Researcher: The target is a bacterial BrnT family toxin: MPLTFEWDANKARTNLAKHGIGFEEASTVFGDNLSLTILDPLHSEMEDRFVTIGTSHRGKLLVVVHTERGENMRIISARPARRREQKSYEEKTSEIQ

The starting binder is a nanobody: EVQLVESGGGVVQPGGSLRLSCAASGFTFRYYDMYWYRQAAGIERELIASIGVVGIRTYVDSVKGRFTISRDNSENTMYLQMNSLRAEDTGLYYCAAGRVSEGGFEGQGPDYWGQGTLVTVSS

Predicted structure:
């Protein structure tokens, strides 16, 4: 089944203002077959948060924080990848490719 | 003890279908990316499909549109639905699992492997 997304509208607006990344664009990261997902080290015992790094449909490498909400993926935040994160992504994807 | 147990292999005619299962135990399944690999005679084991912890699926071109990977975290099981099977799909199919990292984006590959289930496509 295709992934379905949800988010808080106010959080999406503040994220766009702060990071320049809209959540619609952030959701397209999950179409990147080479995306990498890790557990967020700041997650609580009662809520698993994940961080996915991948390329958006606009060609930007993004870091997206998300969690499961029933059958939906809830997007919590999104930002451009930092250089260290970009290097990690490039190293891993070259091993796969 | 970690176990990955594949089942569902067999002999099938070209154009036929099979559904493979991989039952997992001994680790927290929801934190693992899951993989199907295939090994044909004389060829190195190749990744053919994967499904991540968030449900992102990947496929190699040769199976795209014909194979569907899925997972059921409540049953600790991954599946591979194989349709429109061809002679070149013949091989030993392995389930594999790799834990997602914490705190960094260093890649990880499979940590655990099953013993494989044989699929033979022949008339």
């Amino acid at each position: 089944m295709p992934l379905t997304f949800e988010w808080d509208a106010n959080k999406a607006r503040t994220n766009l203002a702060k990071h320049g990344i809209g959540f619609e664009e952030a959701s397209t990261v999950f179409g990147d077959n080479l995306s990498l997902t890790i557990l967020d080290p700041l997650h609580s015992e009662m809520e698993d948060r994940f961080v996915t790094i991948g390329t958006s449909h606009r060609g930007k490498l993004l870091v997206v924080v998300h969690t499961e909400r029933g059958e939906n993926m809830r997007i919590i935040s999104a930002r451009p990848a930092r250089r260290r994160e970009q290097k990690s992504y490039e190293e891993k994807t070259s091993e796969i490719q | 003890e970690v176990q990955l147990v594949e089942s569902g292999g067999g002999v099938v005619q070209p154009g036929g279908s099979l559904r493979l299962s991989c039952a997992a135990s001994g680790f927290t399944f929801r934190y693992y990316d899951m993989y199907w690999y295939r090994q044909a005679a004389g060829i190195e084991r190749e990744l053919i499909a994967s499904i991540g912890v968030v449900g992102i699926r990947t496929y190699v071109d040769s199976v795209k549109g014909r194979f569907t990977i899925s997972r059921d975290n409540s049953e600790n099981t991954m599946y591979l639905q194989m349709n429109s099977l061809r002679a070149e799909d013949t091989g030993l199919y392995y389930c594999a699992a790799g834990r997602v990292s914490e705190g960094g984006f260093e890649g990880q590959g499979p940590d655990y492997w099953g013993q494989g289930t044989l699929v033979t496509v022949s008339s």

How does it sit on the toxin?

Modeller: The structures and binding effects here are all computed predictions, not experimental measurements. Numbering is sequential along each chain.

The binder's CDR3 lies along a target strand. Binder Val100, Ser101 and Glu102 gather around target Ile38 and Leu39, binder Phe105 covers a hydrophobic patch, and the backbone of binder Gln108 hydrogen-bonds to target Lys92. In CDR1, Arg30 and Tyr31 meet target Asp48. In CDR2, Val53 touches target Thr37 and Phe50, while Val54 and Ile56 rest against target Met73 and Phe30, respectively.

Researcher: With that as the baseline, what does G107W in CDR3 do?

Modeller: Computed binding is essentially unchanged. Glycine only grazes target Lys92, and tryptophan merely brushes Lys92 and Glu95, so the added bulk seems to find little use. The baseline stays.

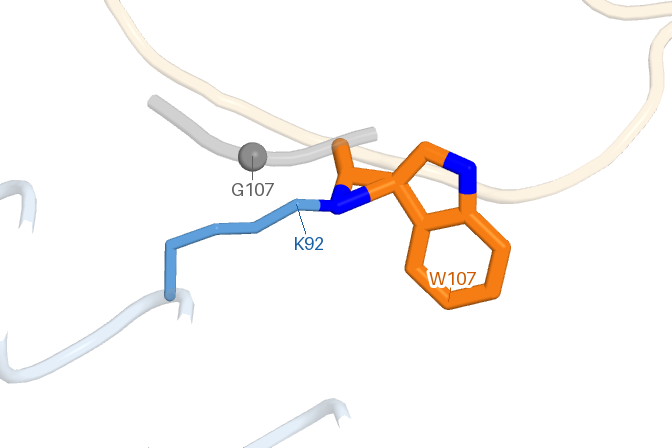
G107W near target Lys92, with the old side chain gray, the new one orange and target residues blue. These views use one predicted model apiece and draw its polar contacts as dashes; the text follows the consensus of the predictions, so the two can differ.

Researcher: And V100A, in the same loop?

Modeller: Computed binding goes down. Valine lies against target Ile38 and Leu39, whereas the mutant cannot be placed reliably. Alanine is probably too small to cover those hydrophobic side chains.

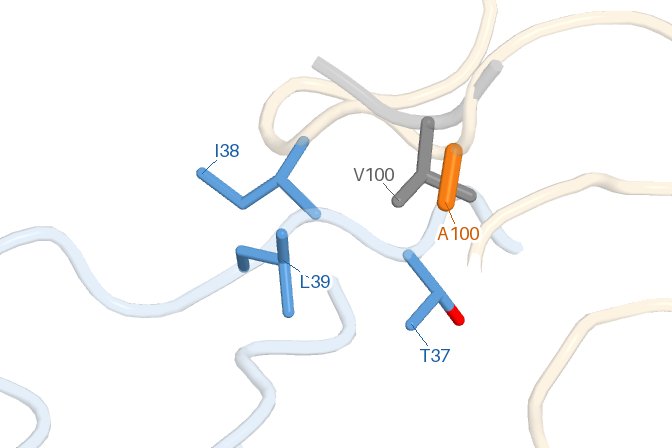
V100A laid onto the baseline pose, with target Thr37, Ile38 and Leu39.

Researcher: What about R30N in CDR1?

Modeller: It sends computed binding down. Arginine forms a salt bridge with target Asp48, which the shorter, neutral asparagine cannot make. That may be the cause, though the mutant's pose is uncertain.

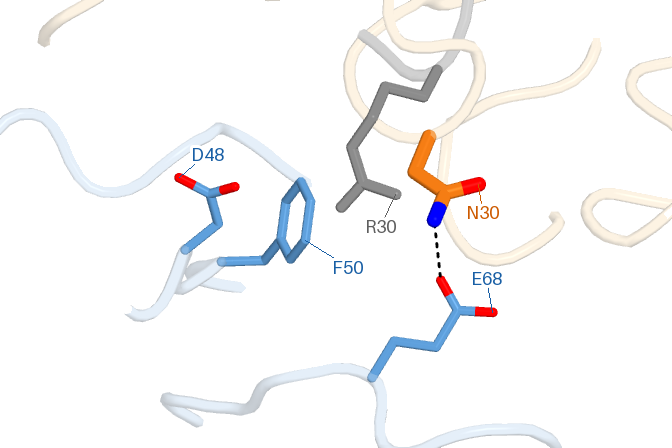
R30N with target Asp48, Phe50 and Glu68.

Researcher: How does R30Y fare?

Modeller: Computed binding goes down, and no dependable pose emerges. Tyrosine is large but uncharged, suggesting that bulk cannot replace arginine's attraction to target Asp48.

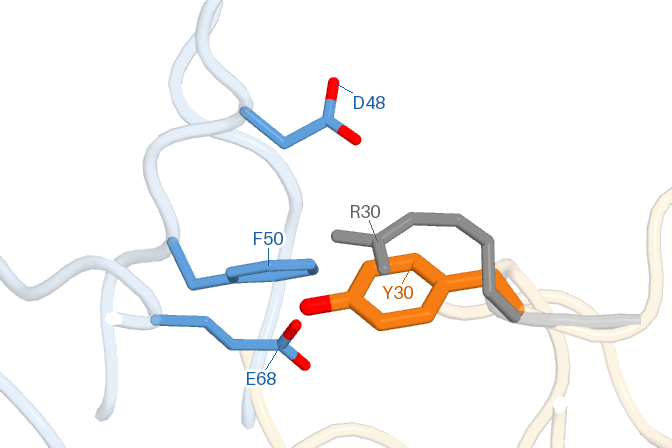
R30Y laid onto the baseline pose, with target Asp48, Phe50 and Glu68.

Researcher: What happens with S101V in CDR3?

Modeller: Computed binding drops. Serine touches target Ile38 and makes a backbone-to-backbone hydrogen bond with Leu39. A branched valine might crowd that close approach, but the mutant's placement is too uncertain to tell.

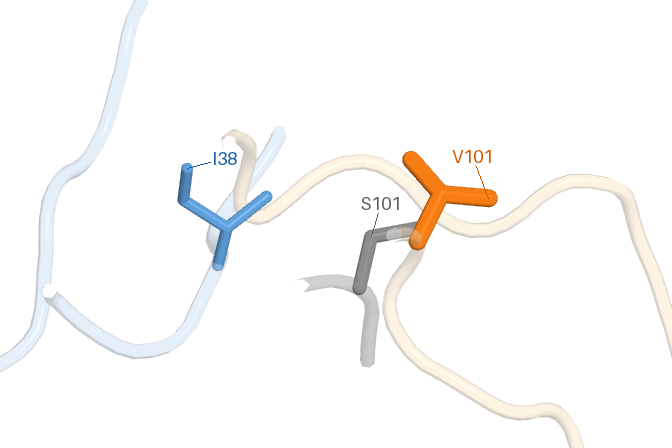
S101V laid onto the baseline pose, with target Ile38.

Researcher: And G107R?

Modeller: Computed binding goes up sharply, making this mutant the baseline. Where glycine hardly reaches the target, arginine hydrogen-bonds to the backbone of target Leu34 and Ser35 and lies against Leu36 and Lys92. Its long stem and hydrogen-donating tip plausibly suit this mix of side chains and exposed backbone. Elsewhere, binder Phe105 gains target Val63, while binder Val100 loses target Leu39.

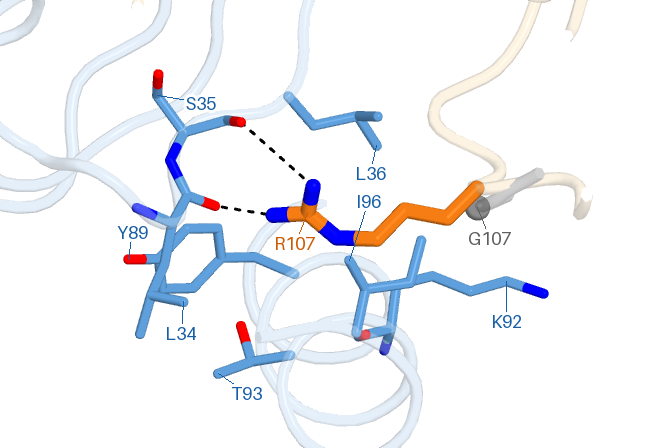
G107R with target Leu34, Ser35, Leu36 and Lys92.

Researcher: What does Y31K in CDR1 do?

Modeller: It takes computed binding far down. Tyrosine contacts target Leu39, Asp48 and Phe50 and hydrogen-bonds to Asp48. Lysine keeps Leu39 and forms a salt bridge with Asp48, but loses Phe50. Placing a charge beside these hydrophobic residues may cost more than the bridge returns.

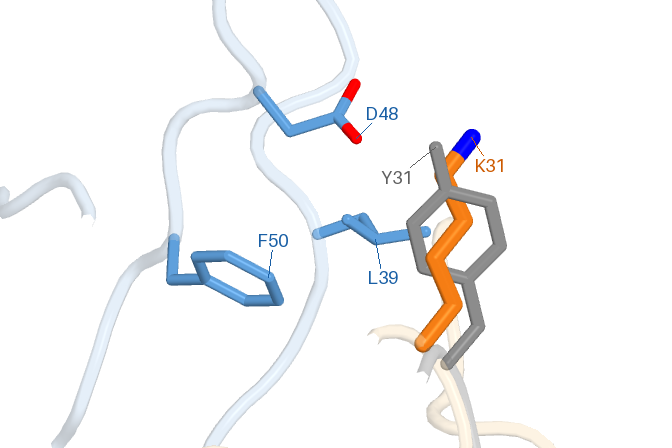
Y31K with target Leu39, Asp48 and Phe50.

Researcher: How about F105Y in CDR3?

Modeller: Computed binding goes down. Phenylalanine contacts target Leu36, Ile38, Val51, Ile53, Val63 and Glu85. Tyrosine adds a hydrogen bond to Glu85 and touches Ser88, but gives up Val51 and Val63. Its hydroxyl appears to draw the ring away from the hydrophobic patch.

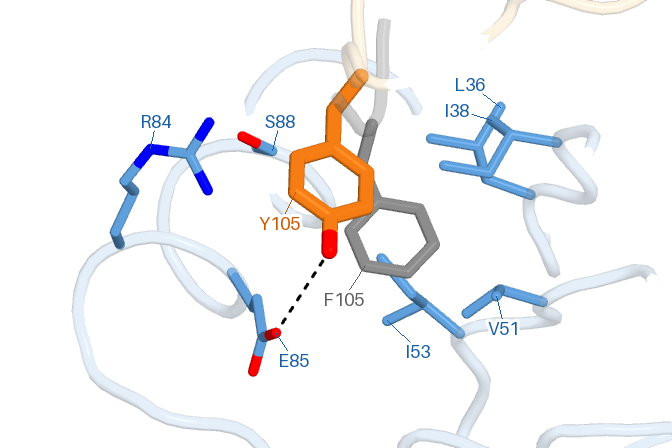
F105Y with target Leu36, Ile38, Val51, Ile53, Glu85 and Ser88.

Researcher: And Q108R, further along CDR3?

Modeller: Computed binding goes up, and the substitution joins G107R in the baseline. In this background, neither glutamine nor arginine holds a lasting target contact, so the effect may be indirect. Binder Gly103 gains a backbone-to-backbone hydrogen bond with target Leu39, while binder Glu102 and Phe105 pick up target Pro41 and Thr52, respectively.

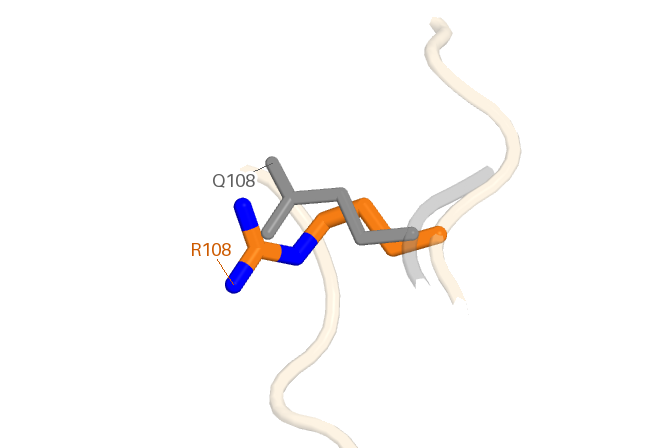
Q108R, with no target residue close enough to draw.

Researcher: What comes of R30F?

Modeller: Computed binding falls steeply, and the mutant has no trustworthy pose. Like asparagine and tyrosine, phenylalanine cannot form the salt bridge to target Asp48, which again points to a need for charge.

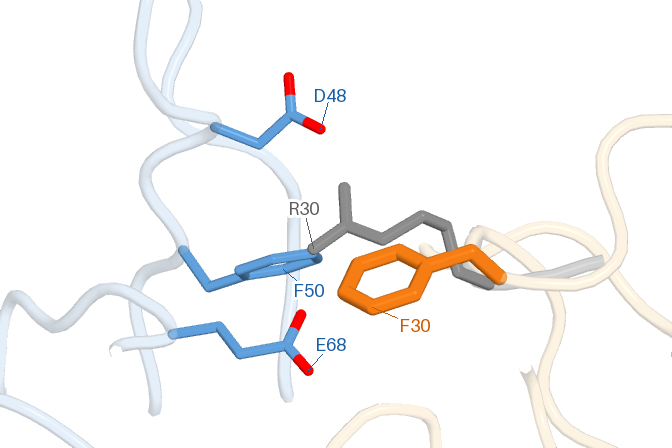
R30F laid onto the baseline pose, with target Asp48, Phe50 and Glu68.

Researcher: What about I56N in CDR2?

Modeller: Computed binding goes up, so I56N is carried forward too. Isoleucine leans on target Phe30. Asparagine instead touches target Asn33 and hydrogen-bonds to the backbone of Asn33 and Ser35, suggesting that a small amide suits this loop. Binder Val54 takes over the Phe30 contact, and the backbone of binder Arg57 bonds to target Asn33, although binder Val53 and Arg107 lose target Phe50 and Thr93, respectively.

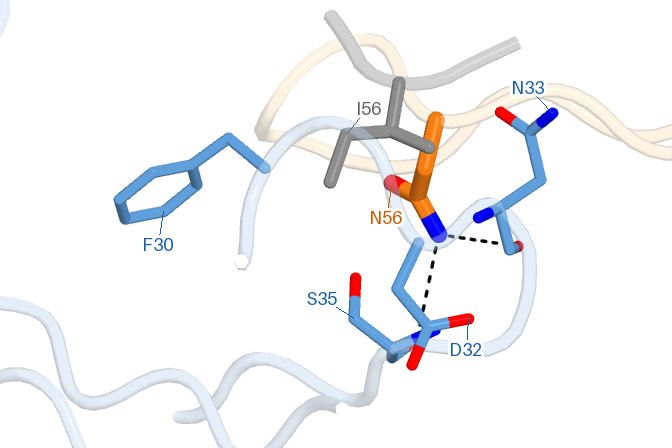
I56N with target Phe30, Asp32, Asn33 and Ser35.

Researcher: How does F105V compare?

Modeller: Computed binding goes down heavily. The ring spans target Leu36, Ile38, Val51, Ile53 and their neighbours, while valine reaches only Leu36 and Ser88. It is apparently too short to fill the patch.

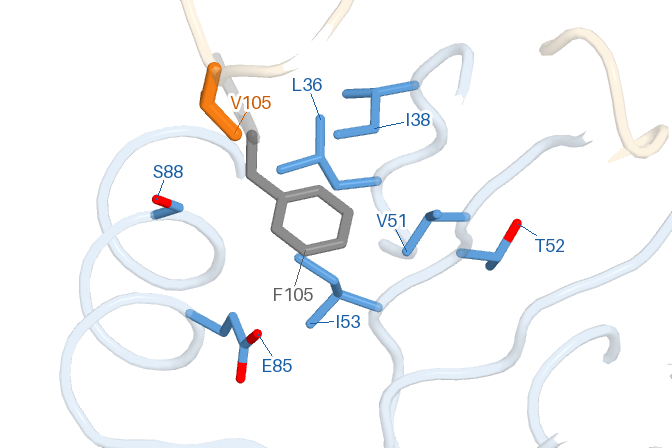
F105V with target Leu36, Ile38, Val51, Ile53 and Ser88.

Researcher: What happens with Y31T?

Modeller: Computed binding stays about the same, and the baseline is unchanged. Threonine loses tyrosine's interactions with target Asp48 but keeps Leu39 and Phe50. Set beside the lysine mutant, this suggests that the hydrophobic contacts matter more at this position.

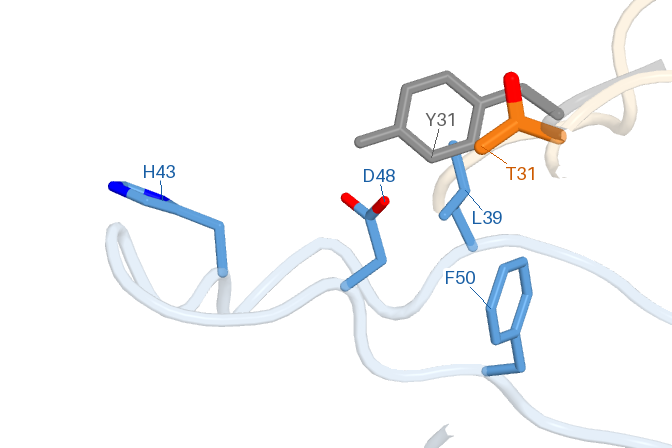
Y31T with target Leu39, His43, Asp48 and Phe50.

Researcher: And V100M?

Modeller: That brings computed binding down. Valine contacts target Thr37, Ile38 and Leu39, and methionine shifts to Leu36 and Ile38. Together with the alanine mutant, this suggests that a compact, branched side chain fits the strand best.

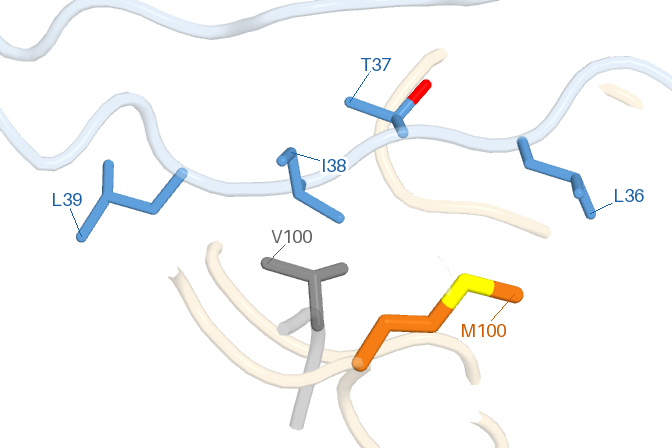
V100M with target Leu36, Thr37, Ile38 and Leu39.

Researcher: What does S101M do?

Modeller: Computed binding goes far down. Methionine keeps serine's backbone bond to target Leu39, but binder Gly103 loses its own, and binder Phe105 loses target Thr52 and Val63. As with valine, a side chain larger than serine may keep the loop from settling.

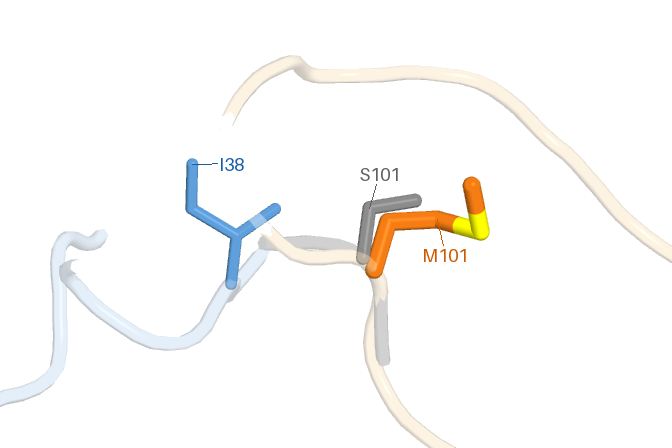
S101M with target Ile38.

Researcher: What about E106W, also in CDR3?

Modeller: There is a large drop in computed binding. Glutamate only skims target Leu36, and tryptophan scarcely reaches target Ser88. Yet binder Val100, Ser101 and Glu102 all lose interactions with target Leu39, so the bulky ring probably displaces the loop. New contacts from binder Val53 to target Phe50 and binder Thr58 to target Asn33 do not appear to compensate.

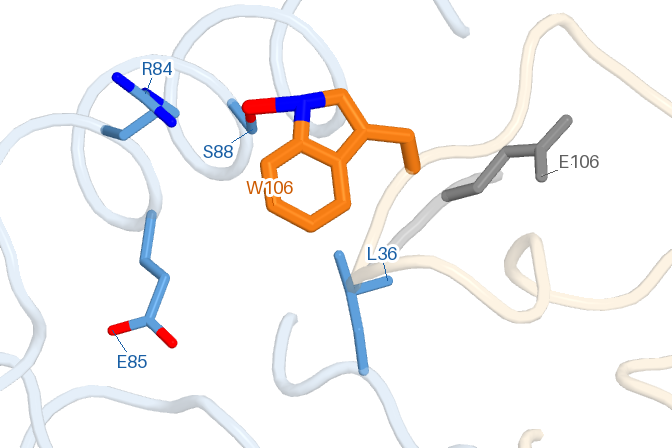
E106W with target Leu36, Arg84, Glu85 and Ser88.

Researcher: How does Y31F fare?

Modeller: Computed binding holds about level, and the baseline keeps tyrosine. Phenylalanine retains target Leu39, Asp48 and Phe50 without the hydrogen bond to Asp48, so the hydroxyl seems dispensable.

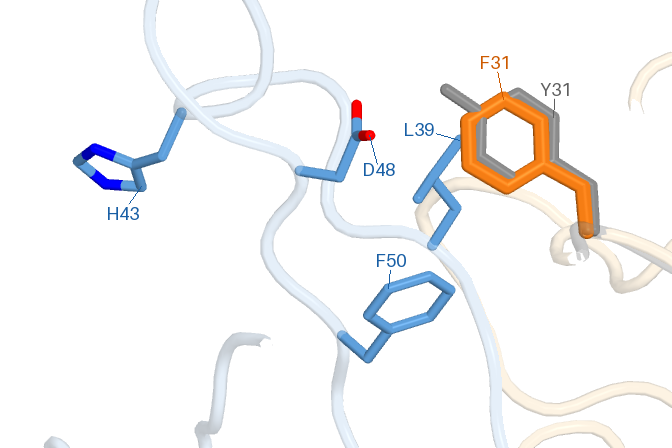
Y31F with target Leu39, His43, Asp48 and Phe50.

Researcher: And R107Q?

Modeller: Computed binding goes down. In this baseline, arginine simply lies against target Lys92, and glutamine touches both Lys92 and Leu36, so the direct contacts do not explain the drop. However, binder Gly103 loses its backbone bond to target Leu39, and binder Phe105 loses target Val63. Arginine may help position the loop.

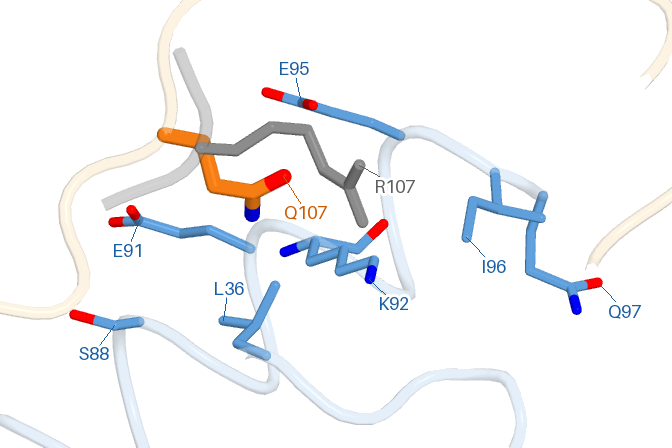
R107Q with target Leu36, Ser88, Glu91, Lys92 and Glu95.

Researcher: What does R99F in CDR3 do?

Modeller: It pushes computed binding steeply down. Both side chains only graze target Leu39, which leaves the result unexplained locally. Again, binder Gly103 loses its bond to target Leu39 and binder Phe105 loses target Val63, hinting that this arginine supports the loop's shape.

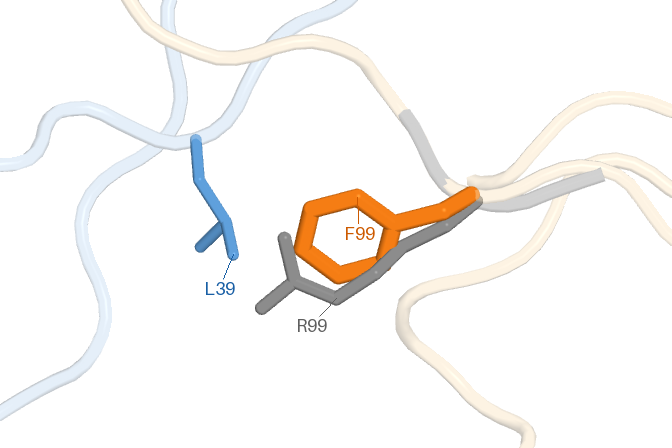
R99F with target Leu39.

Researcher: Which design comes out best overall?

Modeller: G107R+Q108R+I56N, with computed binding far above the start and a confidently predicted interface. Its sequence is: EVQLVESGGGVVQPGGSLRLSCAASGFTFRYYDMYWYRQAAGIERELIASIGVVGNRTYVDSVKGRFTISRDNSENTMYLQMNSLRAEDTGLYYCAAGRVSEGGFERRGPDYWGQGTLVTVSS

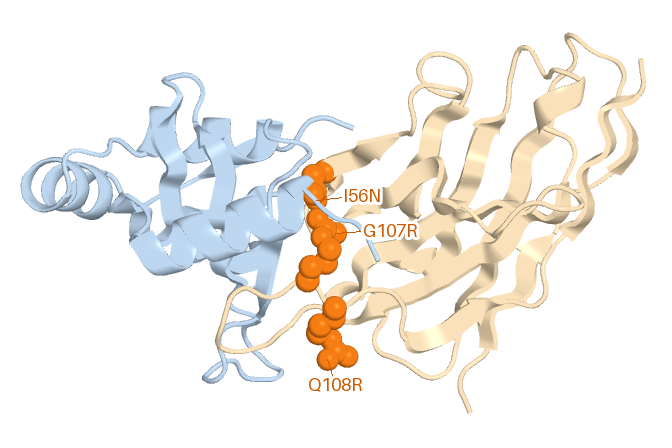
The final complex, with the target pale blue, the binder pale orange and the side chains of G107R+Q108R+I56N as orange spheres.

Researcher: What does this target want from a binder?

Modeller: The predictions favor a CDR3 lying close along the target strand, with binder Ser101 and Gly103 bonded backbone to backbone with target Leu39. That goes with a compact, branched valine at binder position 100, a small serine at 101, and phenylalanine at 105 to cover the hydrophobic patch around target Leu36, Ile38, Val51 and Ile53. Arginine is favored at binder positions 99, 107 and 108, possibly in part for holding the loop in place.

Beyond CDR3, they favor arginine at binder position 30 to pair with target Asp48, an uncharged side chain at 31 that reaches target Leu39 and Phe50, and asparagine at 56 to bond with the backbone of target Asn33 and Ser35.

On the binder, they argue against removing the charge at 30, putting lysine at 31, shrinking or lengthening Val100, adding bulk at 101 or 106, and making Phe105 smaller or more polar.